The target was tubulin-folding cofactor B from rosids, possibly a single domain of it.

Target sequence: MYNGTFRKFKEKLASQNPSILESKISDHYMEDLCANIKVGDRCEVEPGEKRGVVKFVGRAQSLAPGFWVGVQYDEPLGKHDGMVKGTRYFDCPPLHGAMVRPDKVKVCIE

Starting minibinder sequence: LLAMIADNLWDAVEEGDMEEAAIHFYMIYRKYLKGRKVSKETEKVFDQLDEMLEKGVKKDKKKFRRLLKKLKKLLN

Predicted starting complex, target first:
């Protein structure tokens, strides 16, 4: 084996801000966006303005570092029932649950 | 760990979530490839996956999945 160069990938990283990618794998990624998102809130989720209710706010180790929002959609627009890769984050009917990044969630004003 | 990251990468691609796909692809690089001795084949497969993510995977999701499985095997 030789020590790989990854020249194309490294050049792409250099043309971007590499610290941005490092921030996205931080345990604090998108923590600030969760300040106004609470379990029980009605919400819409991008893309498609999918309506639902917030069921979880927190870190999700089975997905990626940083913060996540679990949503129970009003229609079967999701992927699961609140369990993701062996970890239960919340409970909902089959195919109504999704785990999404906080920036895709718009809390509806009561 | 690699199996979970790769599975999450595939899920992101299947959903069309290219921002999340990039995060997981970077994690594979950062955790398994950066600063390590790898075969030329491993580097080629990684570069092919990178190019597909950049140009759009929609045209050939089956090829992406096959290459991702190959990368997992090469890193195992």
């Amino acid at each position: 084996m030789y020590n790989g160069t990854f020249r194309k990938f490294k050049e792409k990283l250099a043309s971007q801000n590499p610290s941005i990618l490092e921030s996205k794998i931080s345990d604090h990624y998108m923590e600030d966006l969760c300040a106004n998102i609470k379990v029980g809130d009605r919400c819409e989720v991008e893309p498609g303005e999918k309506r639902g209710v917030v069921k979880f706010v927190g870190r999700a180790q089975s997905l990626a570092p940083g913060f996540w929002v679990g949503v129970q959609y009003d229609e079967p627009l999701g992927k699961h029932d609140g369990m993701v890769k062996g970890t239960r984050y919340f409970d909902c009917p089959p195919l109504h649950g999704a785990m999404v990044r906080p920036d895709k969630v718009k809390v509806c004003i009561e | 760990l690699l199996a979970m990251i790769a599975d999450n990468l595939w899920d992101a691609v299947e959903e069309g979530d290219m921002e999340e796909a990039a995060i997981h692809f970077y994690m594979i690089y950062r955790k398994y490839l950066k600063g390590r001795k790898v075969s030329k084949e491993t580097e080629k497969v990684f570069d092919q996956l990178d190019e597909m993510l950049e140009k759009g995977v929609k045209k050939d999701k089956k090829k992406f999945r096959r290459l991702l499985k190959k990368l997992k095997k090469l890193l195992n």

All structures and binding effects described here were predicted by computation, and none was measured.

The first design combined Glu15Tyr in the binder's first helix with Glu20Asp in its second. Glu15 had formed a salt bridge with target Lys79, while Glu20 had rested against target Trp68 and paired with Arg101. With these changes, predicted affinity fell, and the starting sequence remained the current lead. The complex could not be modelled with confidence. A bulky tyrosine or a shortened acid may have fitted poorly, but their effects could not be separated.

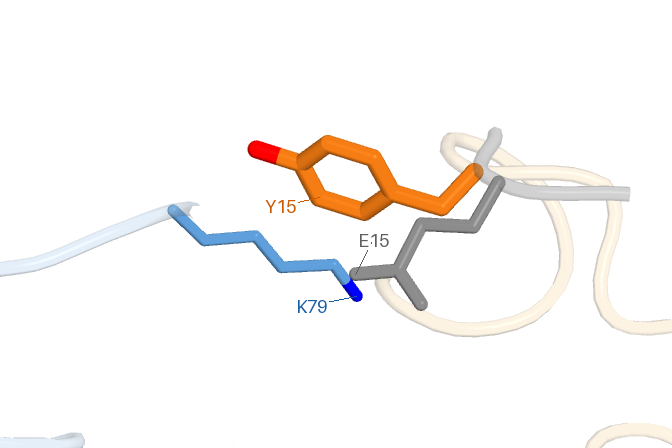
Glu15Tyr near target Lys79, with the old side chain gray, the new one orange and target residues blue, as in all close-ups. Dashes in these pictures mark polar contacts in a single prediction; the text goes by what most predictions agree on, which may be fewer bonds.

The second design carried Tyr29Phe, Val38Ala and Lys40Pro. Binder Tyr29, in the second helix, had packed against target Phe6, Phe9 and Leu13. Val38, in a loop, had touched Phe6, and Lys40, in the third helix, had no steady partner. Together the changes left the predicted interaction about the same and were not kept. Phe29 retained both target phenylalanines and exchanged Leu13 for Lys10, Ala38 still reached Phe6, and Pro40 made no lasting contact. Elsewhere, binder Asn8 lost its hydrogen bond to target Lys85. The ring at position 29 probably mattered more than its hydroxyl.

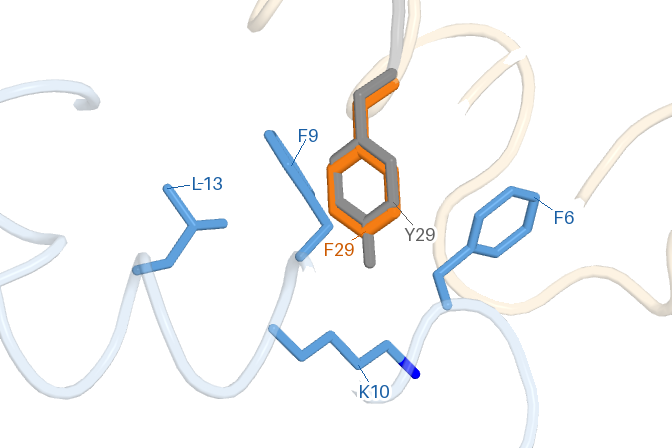
Tyr29Phe with target Phe6, Phe9, Lys10 and Leu13.

Met4Lys was next tested alone, replacing a first-helix methionine that lay against target Ser62. It was a neutral change for predicted binding and was not retained. Lys4 found no steady partner, which suggested that the methionine's contact had contributed little.

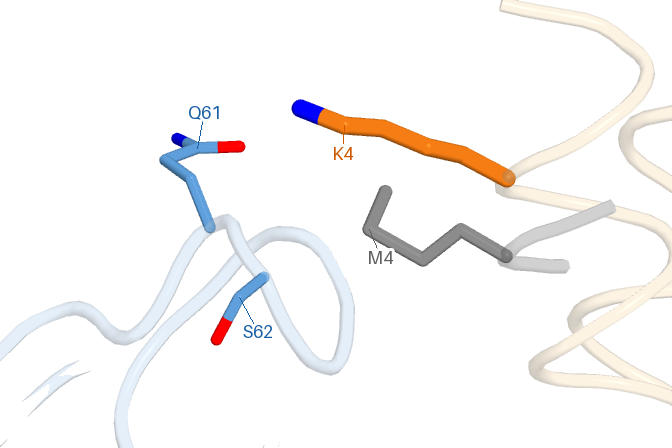
Met4Lys beside target Gln61 and Ser62.

The fourth design joined Met4Lys to Asn8Asp and Lys37Asn. Binder Asn8, in the first helix, had hydrogen-bonded to the backbone of target Ser62 and Leu63 and to Lys85, while loop residue Lys37 had only grazed target Tyr2. This design was predicted to underperform the current lead and had no reliable bound arrangement. Since Met4Lys alone had been tolerated, Asn8Asp was the likeliest cause, though it was not isolated. Aspartate lacks the amide group with which asparagine can donate hydrogen bonds to backbone carbonyls.

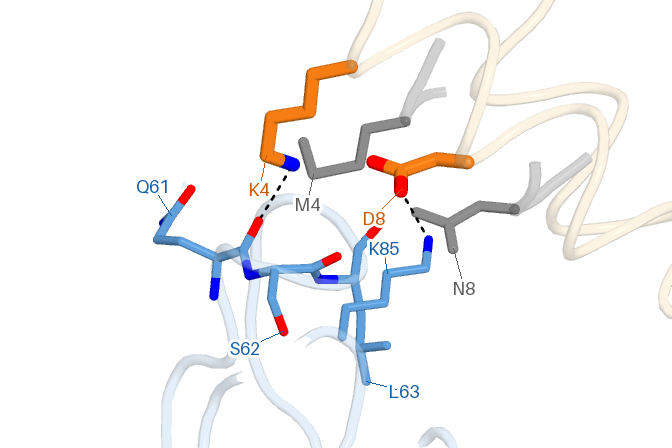
Asn8Asp and Met4Lys with target Gln61, Ser62, Leu63 and Lys85.

Asp11Pro and Asp17Leu followed. Binder Asp11, in the first helix, had formed a salt bridge with target Lys85, whereas Asp17 sat in a loop without a consistent partner. Affinity was expected to fall with this pair, and it was dropped. No trustworthy complex emerged. Proline would remove the charge facing Lys85 and could also distort the helix, although a contribution from Leu17 could not be excluded.

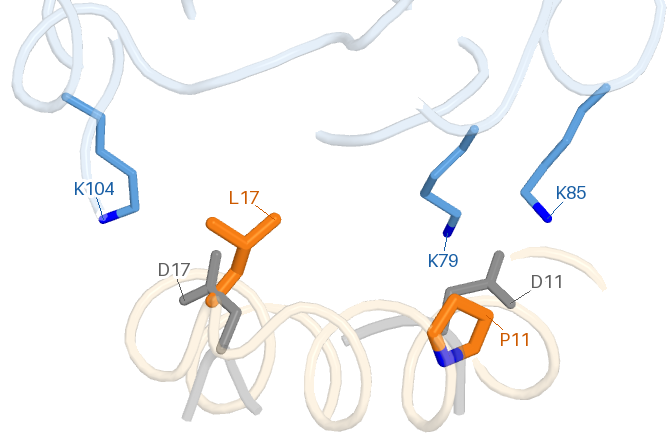
Asp11Pro and Asp17Leu, laid onto the earlier design's pose, with target Lys79, Lys85 and Lys104.

Ser39Asn altered a residue in the loop before the binder's third helix that had no steady contact with the target. The modelled interaction was essentially unaffected, and the current lead stood. Asn39 was similarly unengaged, although binder Asn8 no longer packed against target Lys85. Exchanging small polar residues at an uninvolved position apparently mattered little.

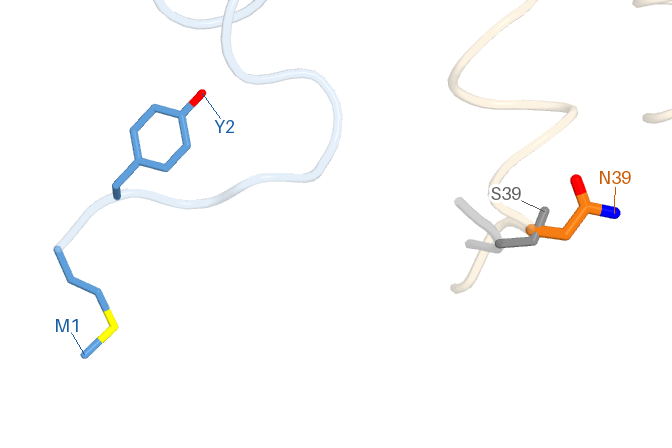
Ser39Asn near target Met1 and Tyr2.

The seventh design comprised Asp11Trp, Glu43Ala and Phe46Asn. Asp11 had paired with target Lys85. In the binder's third helix, Glu43 had lain against target Thr5 and Phe6 and hydrogen-bonded to the Phe6 backbone, and Phe46 had packed against Phe6 and Phe9. The combination was a setback for predicted binding and was discarded. Its position on the target was uncertain. Losing a salt bridge in one region and aromatic packing in another plausibly explained the decline, but no single change could be blamed.

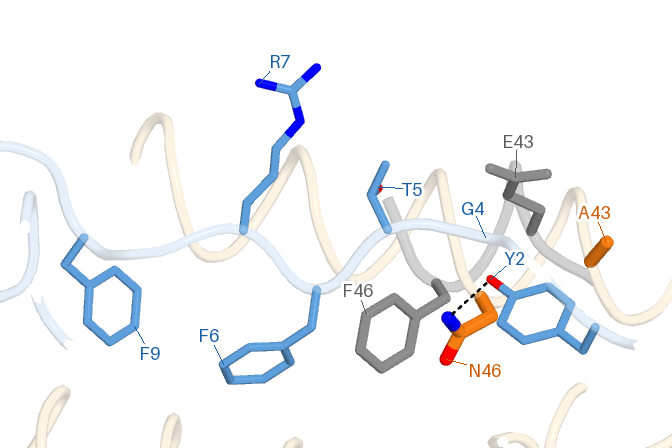
Glu43Ala and Phe46Asn with target Tyr2, Thr5, Phe6, Arg7 and Phe9.

The eighth design paired Glu19Tyr with Glu43Tyr. Binder Glu19, in the second helix, had been close to the like-charged target Asp103, and Glu43 had engaged Thr5 and Phe6. In the predictions this design did worse than the current lead, which was retained. No dependable binding geometry was obtained, so contacts could not explain the result. Any relief of repulsion near Asp103 was apparently outweighed by the cost of one or both tyrosines.

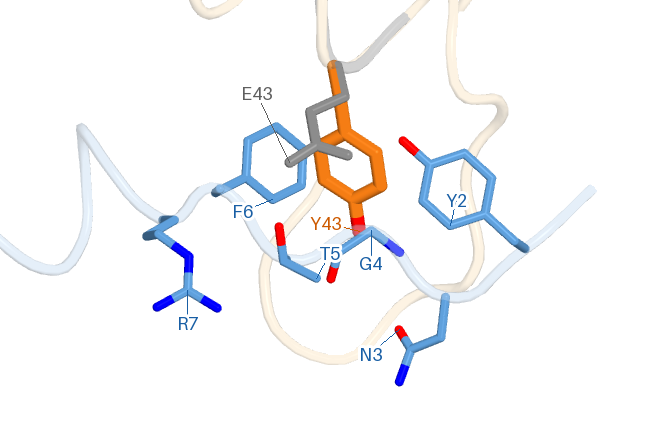
Glu43Tyr, laid onto the earlier design's pose, with target residues Tyr2 through Arg7.

Glu15Ser and Glu20Leu replaced the binder acids that had paired with target Lys79 and Arg101, respectively. Predicted affinity held roughly steady, and neither change was adopted. Ser15 only brushed Lys79, and Leu20 kept the packing against target Trp68 without the salt bridge. At target Lys85, binder Asp11 gained packing while Asp7 lost its charge pairing. The salt bridges at positions 15 and 20 thus seemed dispensable, perhaps because leucine suited the tryptophan surface. Their loss alone was unlikely to explain the first design's result.

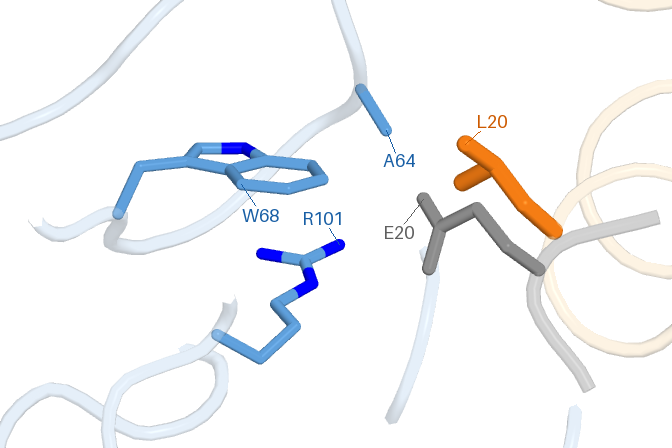
Glu20Leu with target Ala64, Trp68 and Arg101.

The tenth design introduced Asp7Ser, Ala22Glu and His24Tyr. Binder Asp7, in the first helix, had formed a salt bridge with target Lys85. In the second helix, Ala22 had no regular partner and His24 had barely reached target Leu63 and Ala64. These changes strengthened the predicted interaction, and the design became the current lead. Ser7 hydrogen-bonded to Lys85, the new binder Glu22 packed against target Leu21, and Tyr24 lay against Ala64 and hydrogen-bonded to its backbone. Binder Asn8 lost its bond to the Leu63 backbone. The longer side chains at positions 22 and 24 probably reached underused surface, although credit could not be divided among the changes.

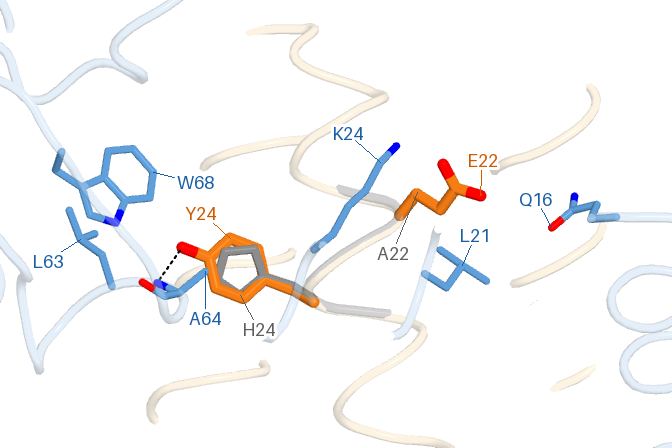
His24Tyr and Ala22Glu with target Gln16, Leu21, Lys24, Leu63, Ala64 and Trp68.

Glu15Gln and Arg30His were then made on that background. Binder Glu15 had rested against target Lys79, and Arg30, in the second helix, had packed against target Glu22 and Ile25 and formed a salt bridge with that glutamate. The pair was a large setback for predicted binding and was not carried forward. The binder could not be placed reliably. Because position 15 had earlier accepted serine, suspicion fell on histidine, which is shorter than arginine and mostly uncharged, and so a poor partner for target Glu22.

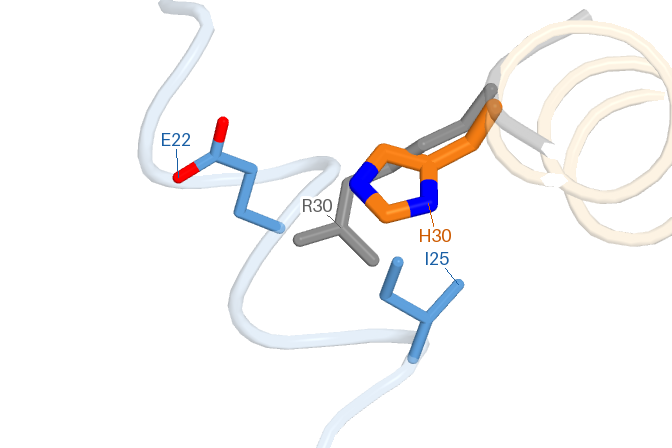
Arg30His with target Glu22 and Ile25.

The twelfth design carried Phe25Gln, Met27Arg and Arg30Lys, all in the binder's second helix. Phe25 had packed against target Phe9, Met27 against Ile25 and Pro65, and Arg30 against Glu22 and Ile25. It was predicted to fall far short of the current lead and was set aside. No convincing complex was produced. Polar or charged groups at positions 25 and 27 would probably have been costly against nonpolar surface. Lysine preserved the charge at position 30, but its own effect remained unknown.

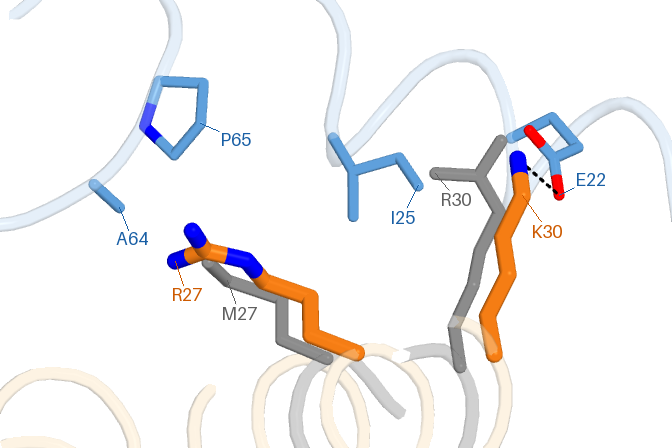
Met27Arg and Arg30Lys with target Glu22, Ile25, Ala64 and Pro65.

Glu19Asp and Asp50Glu each altered the length of a binder acid. Glu19 had lightly touched target Lys104, and Asp50, in the third helix, had packed against target Phe9 and paired with Lys12. Computed affinity stayed about level, so the current lead was unchanged. Asp19 had no steady partner. Glu50 kept the Phe9 packing and hydrogen-bonded to its backbone but lost the salt bridge, and binder Glu43 lost its hold on target Phe6. Gains and losses may have roughly cancelled.

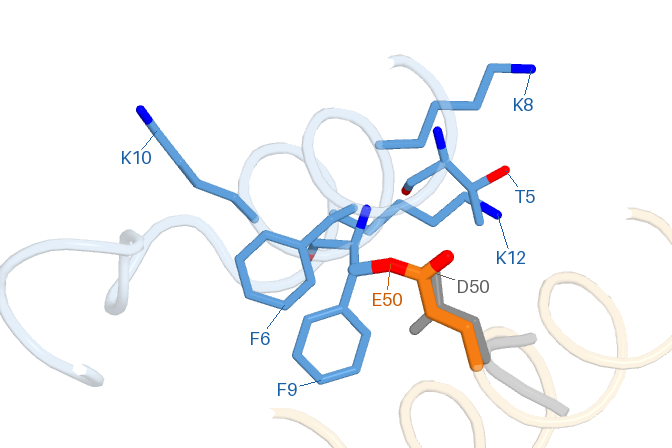
Asp50Glu with target Thr5, Phe6, Lys8, Phe9, Lys10 and Lys12.

Met4Leu, tested alone, returned to the binder position that lay against target Ser62. It strengthened the modelled interaction and was incorporated into the current lead. Leu4 kept the Ser62 contact and also packed against target Lys85. Its branched, nonpolar side chain probably suited the hydrocarbon stem of that lysine, which neither methionine nor lysine at this position had steadily engaged.

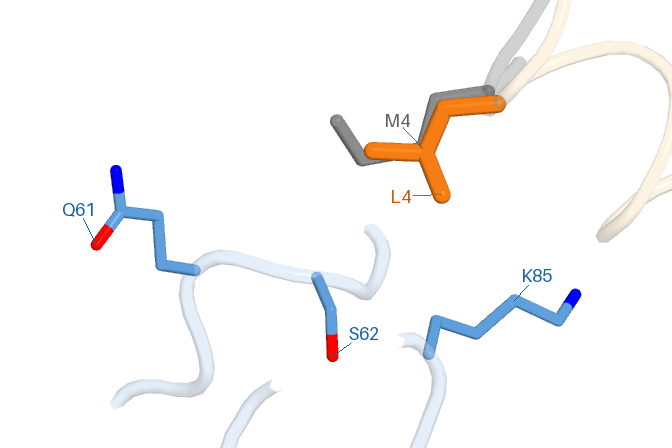
Met4Leu with target Gln61, Ser62 and Lys85.

The fifteenth design combined Glu15Asp and Glu43Trp. Binder Glu15 had paired with target Lys79, and Glu43 had contacted Thr5 and Phe6, including the Phe6 backbone. The pair improved predicted binding, and this design became the current lead. Asp15 preserved the salt bridge, while Trp43 packed against target Phe6 and Lys10. Nearby contacts shifted: binder Tyr29, Leu33 and Val38 left Phe6, Tyr29 gained target Leu13, and binder Asp47 packed against target Lys8 and hydrogen-bonded to the Phe9 backbone. The broad indole ring plausibly drove this rearrangement, although it was not tested alone. The earlier design containing Tyr43 had also altered position 19, so it had not ruled out aromatic residues here.

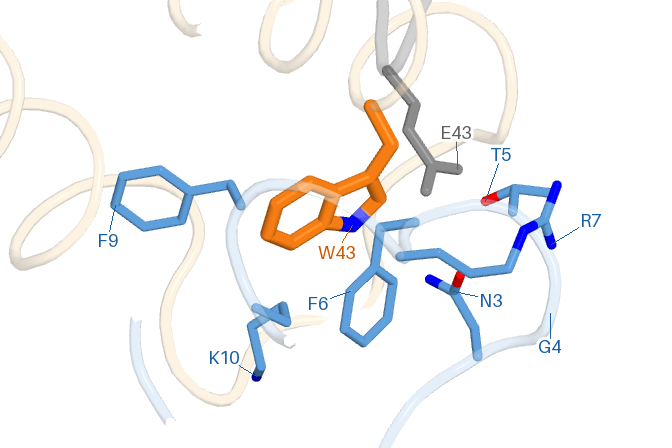
Glu43Trp with target Asn3, Gly4, Thr5, Phe6, Arg7, Phe9 and Lys10.

The sixteenth design carried Leu4Lys, Trp43Glu and Asp50Asn. Binder Leu4 had packed against target Ser62 and Lys85, Trp43 against Phe6 and Lys10, and Asp50 against Phe9 while pairing with Lys12. It was predicted to perform far below the current lead, and none of its changes was kept. Lys4 touched only Ser62, and Asn50 retained Phe9 but offered Lys12 a hydrogen bond in place of the salt bridge. Glu43 returned to Thr5 and Phe6. Binder Tyr29 and Leu33 regained Phe6 and Asn8 packed against Lys85, but Tyr29 lost Leu13 and Asp47 lost Lys8 and Phe9. The decline probably reflected the removal of leucine and tryptophan packing together with a charge pair, in unknown proportions.

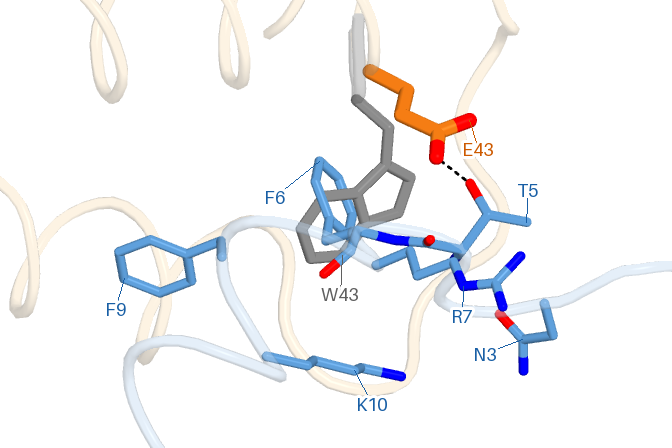
Trp43Glu with target Asn3, Thr5, Phe6, Arg7, Phe9 and Lys10.

The best design overall was the fifteenth, which carried Met4Leu, Asp7Ser, Glu15Asp, Ala22Glu, His24Tyr and Glu43Trp. Its interface was modelled with confidence, and it was predicted to bind far better than the starting minibinder.

Final sequence: LLALIASNLWDAVEDGDMEEAEIYFYMIYRKYLKGRKVSKETWKVFDQLDEMLEKGVKKDKKKFRRLLKKLKKLLN

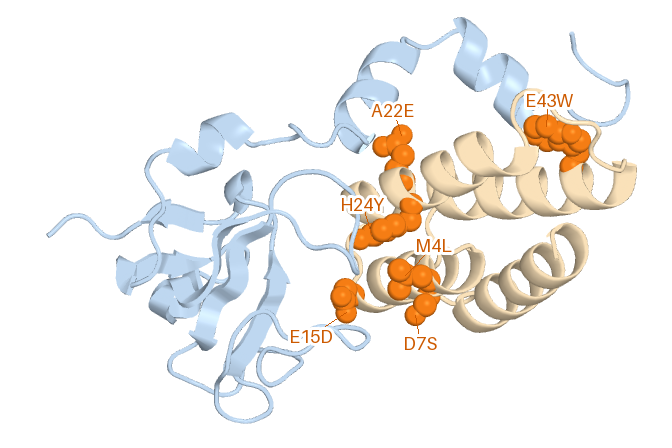
The whole final complex, with the target pale blue, the binder pale orange and side chains that differ from the start as orange spheres.

Overall, the predictions favored aromatic cover for target Phe6, Phe9 and Leu13, supplied by binder Phe25, Tyr26, Tyr29, Trp43 and Phe46, with nonpolar Met27 against target Ile25 and Pro65. Along the target loop from Ser62 to Ala64, they favored leucine at binder position 4, an amide at 8 and tyrosine at 24. Complementary charges completed the interface, with binder Arg30 facing target Glu22, Asp11 facing Lys85, and Asp50 and Glu54 facing Lys12. The acids at positions 15 and 20 appeared more negotiable, and position 39 tolerated a small polar exchange.

The predictions disfavored designs that put polar residues at binder positions 25, 27 or 46, placed proline within the first helix, or replaced Asn8, Asp11 or Arg30. These cautions were inferred from changes made in combination, and only Met4Leu was shown to improve predicted binding on its own.